# Nanobody substitutions at the surface of a Leptospira anti-sigma factor antagonist

This site on the Leptospira anti-sigma factor antagonist mixes hydrophobic side chains with acidic and polar ones, spread over helices and loops. A binder has to cover the greasy parts without burying charges or leaving polar groups unpaired.

Target sequence: MEITVQDDIHIIKIAGSILQSDSEELDRNLSEHNFDPSPKIIIDLTEVNHICSTALGIIVSYKKKFKSAEGDIIIVINDEDLLQLFEITMLDKVFKIVPNIEDAFDEFKLNP

Starting nanobody (VHH): QLQLVESGGGLVQAGGSLRLSCTASGSTDIMGWFRQGPGKEREFVASIDVGSGITYYADSVKGRFTISRDNAKNTLYLQMNSLKSEDTAVYYCAAVTIGDDGLISLHWGKGTRVTVSS

Backbone model:
């Protein structure tokens, strides 16, 4: 997991399989990162193969936290299988999903 | 291995109705329907959370299609009304399972063909 900041937007890049054993590290890395008070977050899942339910639950909990602070999370997915997983589970109604990182930056520009 | 078996596809005239069924061989957490029209990518149609019964629909089918499930028969249904030619597609049953390790798996049936003629 890699976290970078560009234009006051925090980019979280995840790769490979996010297993149950990886979920504690995900939560720890997010909890220890110094976000802005109203953070704008991009979660880049373009290199993710598999994800566990605990990891999804962690991401949903941070969406709630950041949204309550007038921030938000945008998710980048370009893999059709992962997109279909988000669609059938209704997570595409929880998160704004875009196909590439440039669209995620554009979305935040439209809703500053 | 979870098995999903669709049935109910066929030829129907525009404005008509058709009901699809999908029987699952085991427990599922979410079930739903996708479809793939000629020369198009597979697109989401509808889903139902098996436990809560909450349903979700693509905008293109809202008000015309109804997803439901018979828990006793482990069977998913899609009632399709007011069919249009653009509804012509192979309809795939899909299911989500959460394994013992928490991994989320998406399973697919083989599909059932629906053709809407004018």
């Amino acid at each position: 997991m890699e976290i970078t900041v560009q234009d006051d937007i925090h980019i979280i890049k995840i790769a490979g399989s996010i297993l149950q054993s990886d979920s504690e590290e995900l939560d720890r890395n997010l909890s220890e990162h110094n976000f802005d008070p109203s953070p704008k977050i991009i979660i880049d899942l373009t290199e993710v193969n598999h994800i566990c339910s605990t990891a999804l639950g962690i991401i949903v909990s941070y969406k709630k936290k950041f949204k309550s602070a007038e921030g938000d999370i945008i998710i980048v997915i370009n893999d059709e299988d992962l997109l279909q997983l988000f669609e059938i589970t209704m997570l595409d109604k929880v998160f704004k999903i875009v196909p590439n990182i440039e669209d995620a930056f554009d979305e935040f520009k439209l809703n500053p | 291995q979870l098995q999903l078996v669709e049935s109910g596809g066929g030829l129907v005239q525009a404005g008509g109705s058709l009901r699809l069924s999908c029987t699952a061989s085991g427990s599922t957490d979410i079930m739903g329907w996708f479809r793939q029209g000629p020369g198009k990518e597979r697109e989401f149609v509808a889903s139902i959370d098996v436990g809560s019964g909450i349903t979700y629909y693509a905008d293109s089918v809202k008000g015309r299609f109804t997803i439901s499930r018979d828990n006793a028969k482990n069977t998913l249904y899609l009632q399709m009304n007011s069919l249009k030619s653009e509804d012509t597609a192979v309809y795939y049953c899909a299911a989500v399972t959460i394994g013992d390790d928490g991994l989320i798996s998406l399973h697919w049936g083989k599909g059932t063909r629906v053709t809407v003629s004018s």

All structures and binding effects described here were computed, not measured. Residues are numbered sequentially along each chain, not by an antibody scheme. Each mutant was made from the running best, initially the starting nanobody.

## CDR1 and the framework face

The modeled complex suggested that Thr28 to Val, in the binder's CDR1, left binding about unchanged. Neither side chain kept a steady contact with the target, so trading a hydroxyl for a methyl probably mattered little. Binder Leu106 lost its contact with target Leu85, at no evident cost. Thr28 stayed.

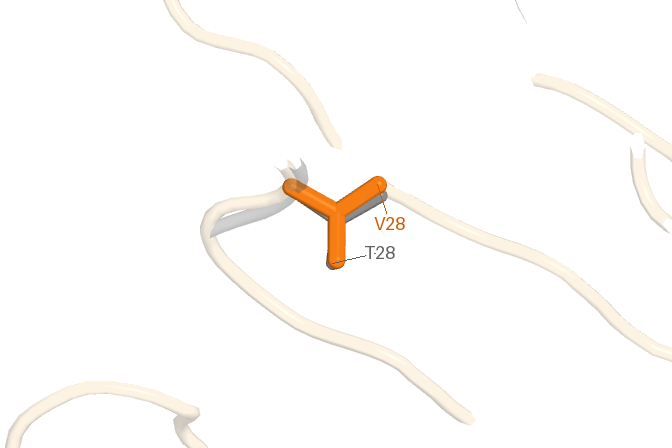
Thr28 to Val, with the old side chain gray and the new one orange; target residues, blue in close-ups, are too distant to appear here. Throughout, dashed lines are the polar contacts of just the one model drawn; a bond that most other predictions lack is treated as absent in the text.

Ser47 to Leu with Ala94 to Ile was predicted to reduce affinity greatly. Binder Ser47, just before CDR2, had rested against target Ile88 and hydrogen-bonded to its backbone, while Ala94, at the base of CDR3, grazed the same residue. The mutant could not be placed reliably on the target. Crowding or loss of the hydrogen bond could explain this, but neither substitution could be blamed alone.

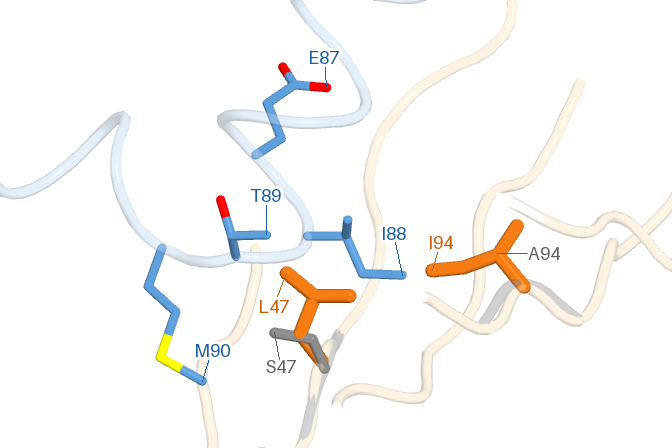
Ser47 to Leu and Ala94 to Ile, laid onto the earlier pose beside target Glu87, Ile88, Thr89 and Met90.

## Loop contacts with the target's helices

According to the prediction, Gly102 to Trp in CDR3 made the binder worse at holding the target. The backbone hydrogen bonds to target Ser53 survived and the indole added contact with target Gln20, so the contacts did not explain the loss. The loop may favor a conformation that glycine adopts more easily.

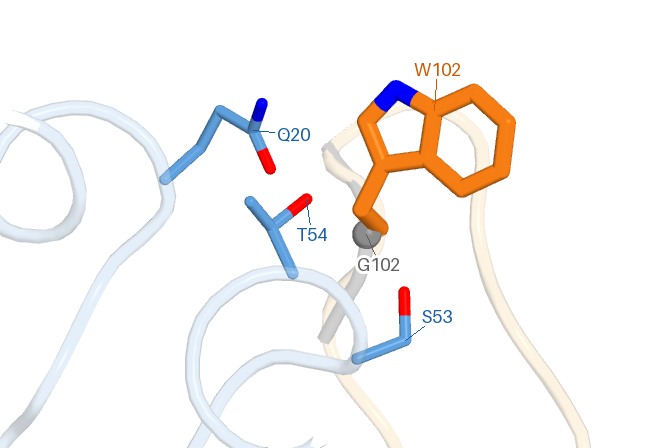
Gly102 to Trp, with target Gln20, Ser53 and Thr54.

Ile30 to Val in CDR1 gave a computed gain in affinity and became the running best. Isoleucine had touched target Ile88 and Thr89, whereas valine, one carbon smaller, touched only Ile88. The contacts offered no clear reason for the gain.

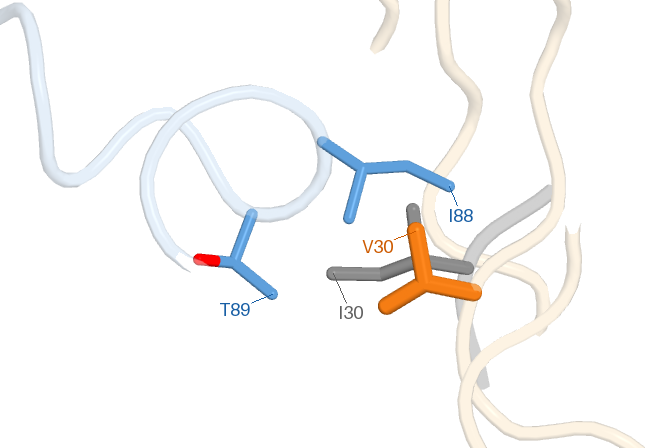
Ile30 to Val, with target Ile88 and Thr89.

The affinity of the Ile104 to Trp mutant was estimated to be lower than that of the running best. In CDR3, isoleucine had lain against target Cys52, Ser53, Leu56 and Leu85, with a backbone-to-backbone hydrogen bond to Ile51. Tryptophan reached target Thr89 and Leu91 and hydrogen-bonded to Ser53, but lost the Ile51 bond and the Cys52 contact. Its bulk may have pushed the two backbones apart.

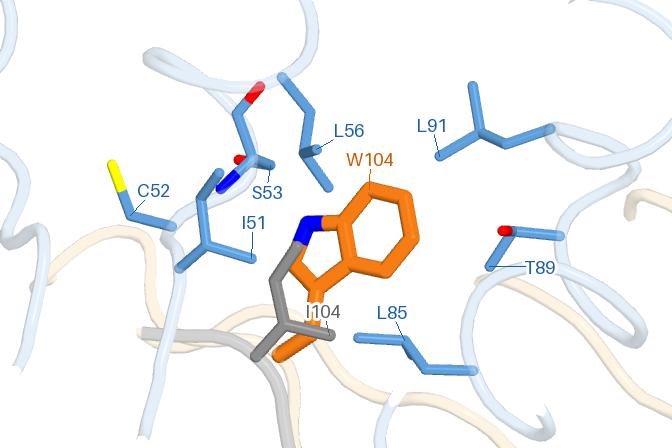
Ile104 to Trp, among target Ile51, Cys52, Ser53, Leu56, Leu85, Thr89 and Leu91.

## CDR3 and its base

Leu106 to Lys left the binder's predicted hold on the target far looser. Leucine had covered target Gln84 and Ile88, and with lysine no dependable binding arrangement emerged. Although acidic target residues lay nearby, placing a charge against hydrophobic Ile88 was probably too costly.

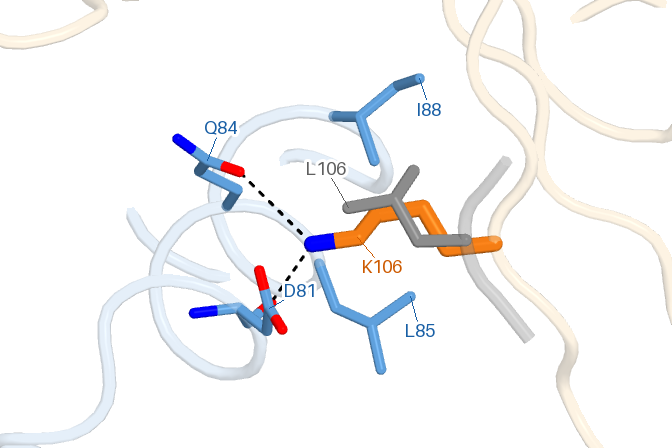
Leu106 to Lys, with target Asp81, Gln84, Leu85 and Ile88.

Modeling suggested that Gly102 to Tyr loosened binding sharply. The backbone hydrogen bond to target Ser53 disappeared, and in an altered pose the tyrosine lay against target Thr54, Gly57 and Ile58. Both aromatic replacements thus fared poorly, consistent with a need for glycine's small size or flexibility.

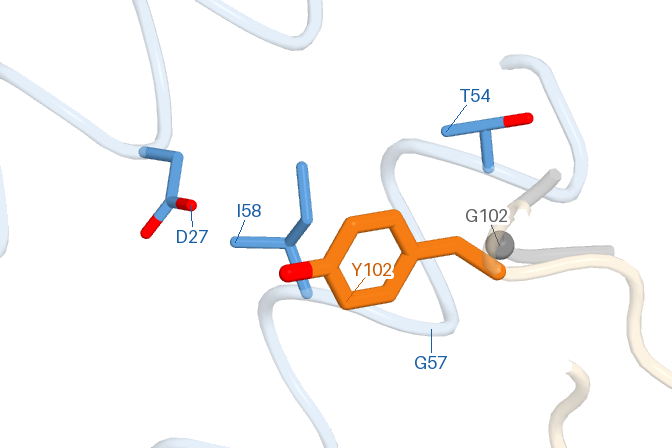
Gly102 to Tyr, with the old binder laid onto the new pose near target Asp27, Thr54, Gly57 and Ile58.

Ala94 to Gln was predicted to reduce affinity severely. Alanine had only brushed target Ile88, yet the mutant had no convincing position on the target. A light contact need not mean spare room: both mutants that enlarged this residue fared badly, suggesting a confined space.

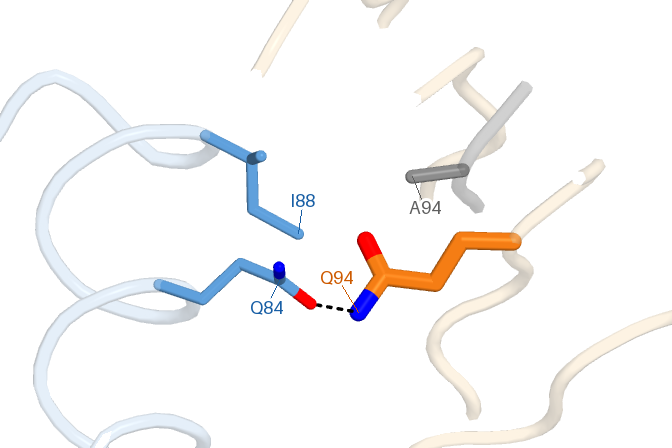
Ala94 to Gln, with target Gln84 and Ile88.

By the prediction, Ile104 to Met made the binder better at holding the target, and it joined Val30 in the running best. Methionine kept the backbone bond to target Ile51 and the packing against Ser53, Leu56 and Leu85, though not Cys52. An unbranched hydrophobic chain may have fitted this patch more easily than isoleucine or the much larger tryptophan.

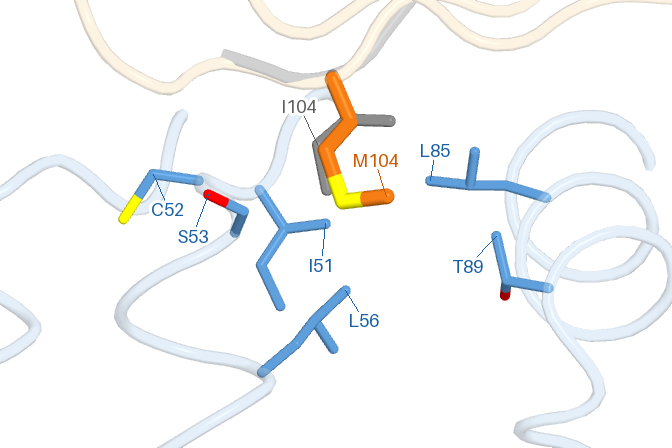
Ile104 to Met, among target Ile51, Cys52, Ser53, Leu56, Leu85 and Thr89.

## CDR2 and the surroundings of target Ile88

Ser52 to Asp, in the binder's CDR2, produced essentially no change in computed affinity. Neither residue engaged the target steadily, so the new charge probably faced solvent. Ser52 was retained.

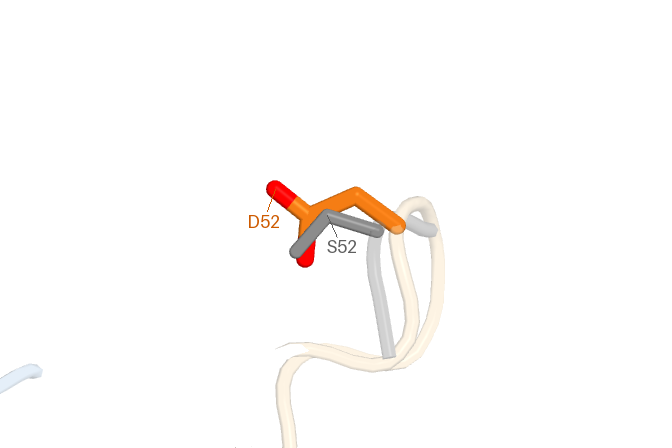
Ser52 to Asp, with no target residue near enough to draw.

The affinity of the Val30 to Ile mutant was estimated to be close to that of the running best. The reversal restored contact with target Thr89 alongside Ile88. Valine stayed, but its earlier advantage did not reappear with binder Met104 present, so that preference may be weak or depend on context.

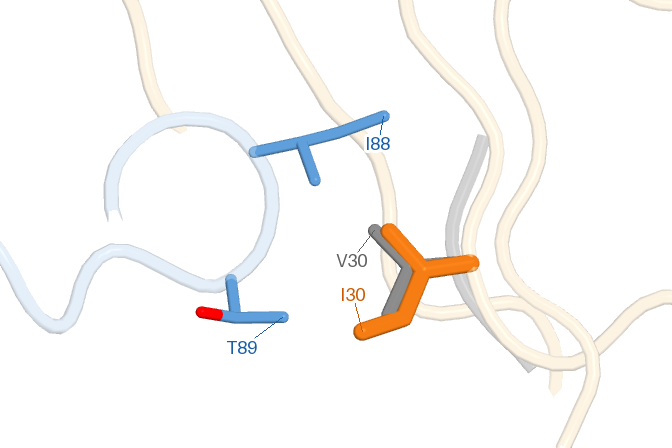
Val30 to Ile, with target Ile88 and Thr89.

Ser47 to Ile with Tyr56 to Ile left the modeled hold much looser. Binder Ser47 had hydrogen-bonded to target Ile88, and Tyr56, just past CDR2, had leaned on target Met90. No trustworthy complex was obtained for the mutant. Both mutants that replaced the Ser47 hydroxyl with hydrophobic bulk lost heavily, though each carried a second substitution.

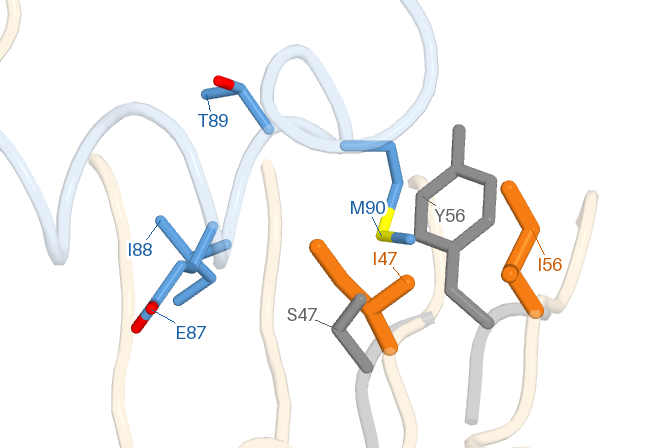
Ser47 to Ile and Tyr56 to Ile, with target Glu87, Ile88, Thr89 and Met90.

## The hydrophobic patch beneath CDR3

The modeled complex suggested that Asp49 to Asn with Met104 to Ile loosened binding. Binder position 49, in CDR2, had no lasting target contact in either form. Isoleucine at 104 regained target Cys52 but lacked the backbone bond to Ile51. The result agreed with the earlier preference for methionine over isoleucine, although Asn49 may have contributed.

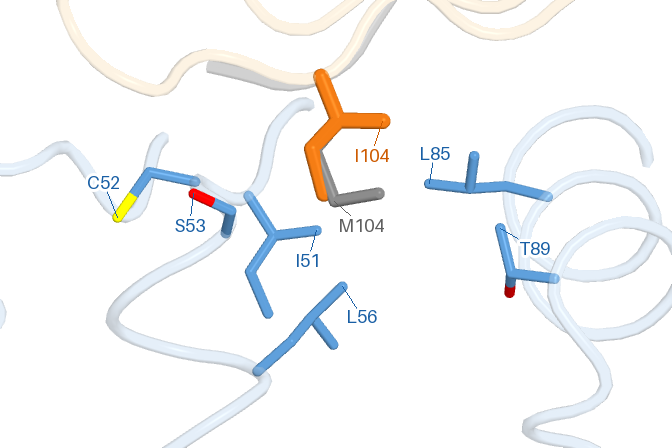
Met104 to Ile, among target Ile51, Cys52, Ser53, Leu56, Leu85 and Thr89.

Val30 to Tyr with Leu106 to Tyr was predicted to cut affinity drastically. Both original residues had touched target Ile88, and Leu106 also met Gln84. The mutant could not be positioned with confidence. The rings may have overfilled the space around Ile88, but their separate effects were unknown.

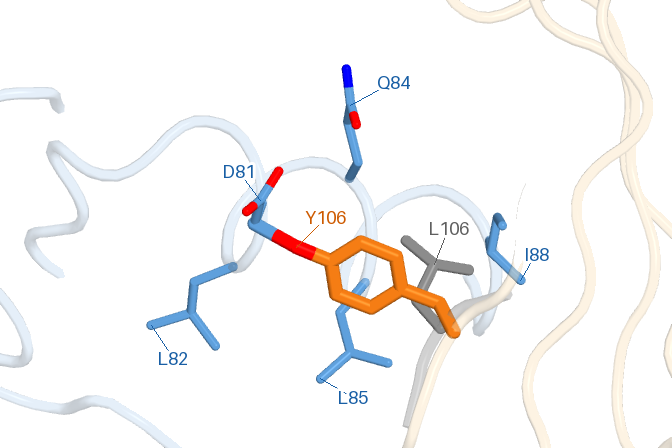
Leu106 to Tyr, with target Asp81, Leu82, Gln84, Leu85 and Ile88.

According to the prediction, Met104 to Leu with Ser105 to Arg made the binder better at holding the target, and both entered the running best. Leucine kept the backbone bond to target Ile51 and added Cys52 to the packing against Ser53, Leu56 and Leu85. Arginine grazed target His50, where serine had had no steady partner, and binder Val96 gained contact with target Thr89. Fuller packing was a plausible cause, but neither substitution was tested alone.

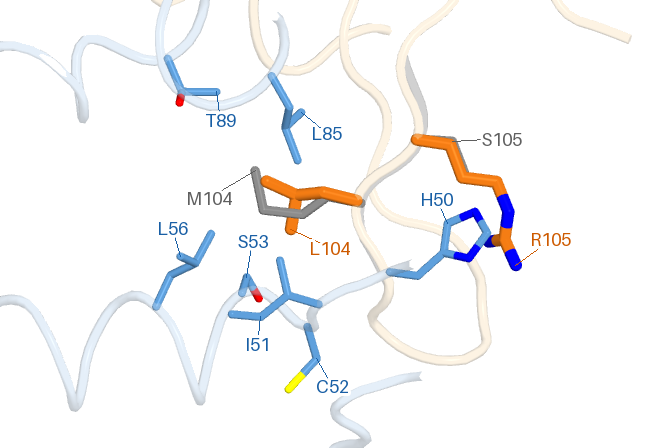
Met104 to Leu and Ser105 to Arg, with target His50, Ile51, Cys52, Ser53, Leu56 and Leu85.

## The rim of the interface

Tyr56 to Gln brought no appreciable change in computed affinity. Glutamine met target Met90 and Lys93 just as tyrosine had, suggesting that this contact did not require a ring. Tyr56 stayed.

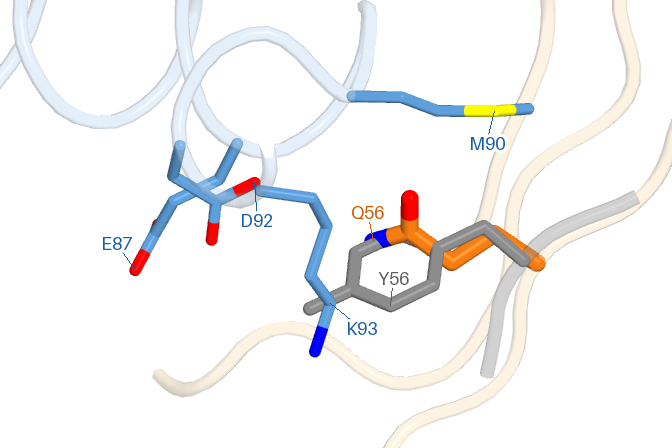
Tyr56 to Gln, with target Glu87, Met90, Asp92 and Lys93.

For Gly53 to Asp with Leu103 to Tyr, affinity was estimated to be lower than that of the running best. Binder position 53, in CDR2, made no steady contact before or after. In CDR3, Tyr103 kept leucine's contacts with target His50, Ile51 and Cys52 but exchanged Leu19 for Ser17 and Ile18. Either losing the leucine-to-leucine packing or restricting CDR2 could have been responsible.

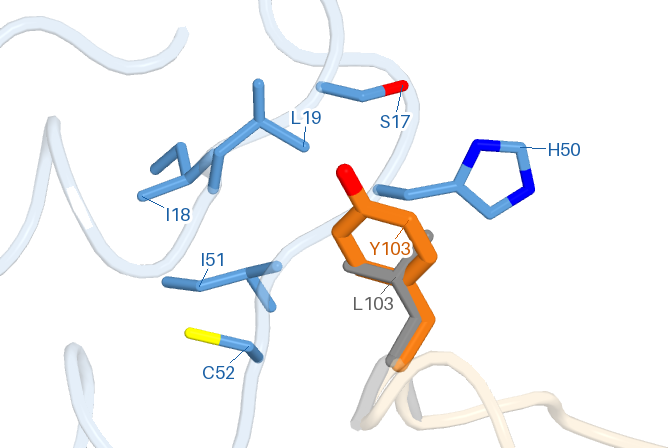
Leu103 to Tyr, with target Ser17, Ile18, Leu19, His50, Ile51 and Cys52.

## The whole interface

The overall best carried Ile30 to Val, Ile104 to Leu and Ser105 to Arg. It was predicted to bind far better than the starting nanobody, with a confidently modeled interface.

Final sequence: QLQLVESGGGLVQAGGSLRLSCTASGSTDVMGWFRQGPGKEREFVASIDVGSGITYYADSVKGRFTISRDNAKNTLYLQMNSLKSEDTAVYYCAAVTIGDDGLLRLHWGKGTRVTVSS

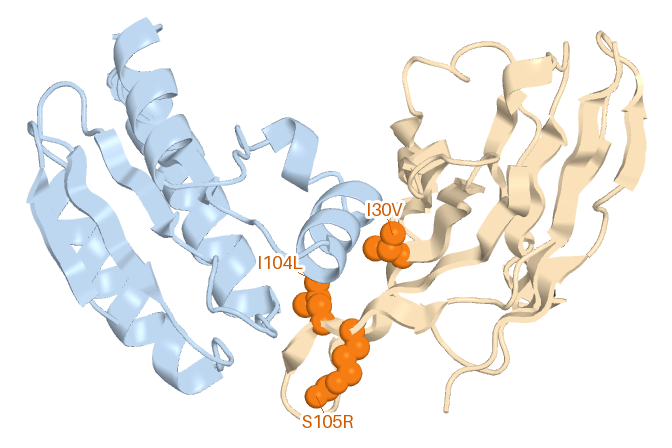
The final complex, with the target pale blue, the binder pale orange and the side chains that differ from the start as orange spheres.

The predictions favored a close-fitting enclosure of target Ile88, formed by binder Val30, Phe34, Phe44, Ser47, Val96 and Leu106. Valine or isoleucine suited position 30, leucine 106, and a small alanine the nearby 94. Serine at 47 supplied a hydrogen bond to the target backbone, though its value was never isolated.

In CDR3, the predictions favored backbone pairing of binder Gly102 with target Ser53, and of binder position 104 with target Ile51. A medium-sized hydrophobic side chain suited 104, either methionine or leucine (the latter tested only with Arg105), while binder Leu103 covered target Leu19. Binder positions 28, 52 and 56 tolerated the single substitutions tried. The predictions argued against aromatic rings at 102, tryptophan at 104, lysine at 106 and added bulk around target Ile88.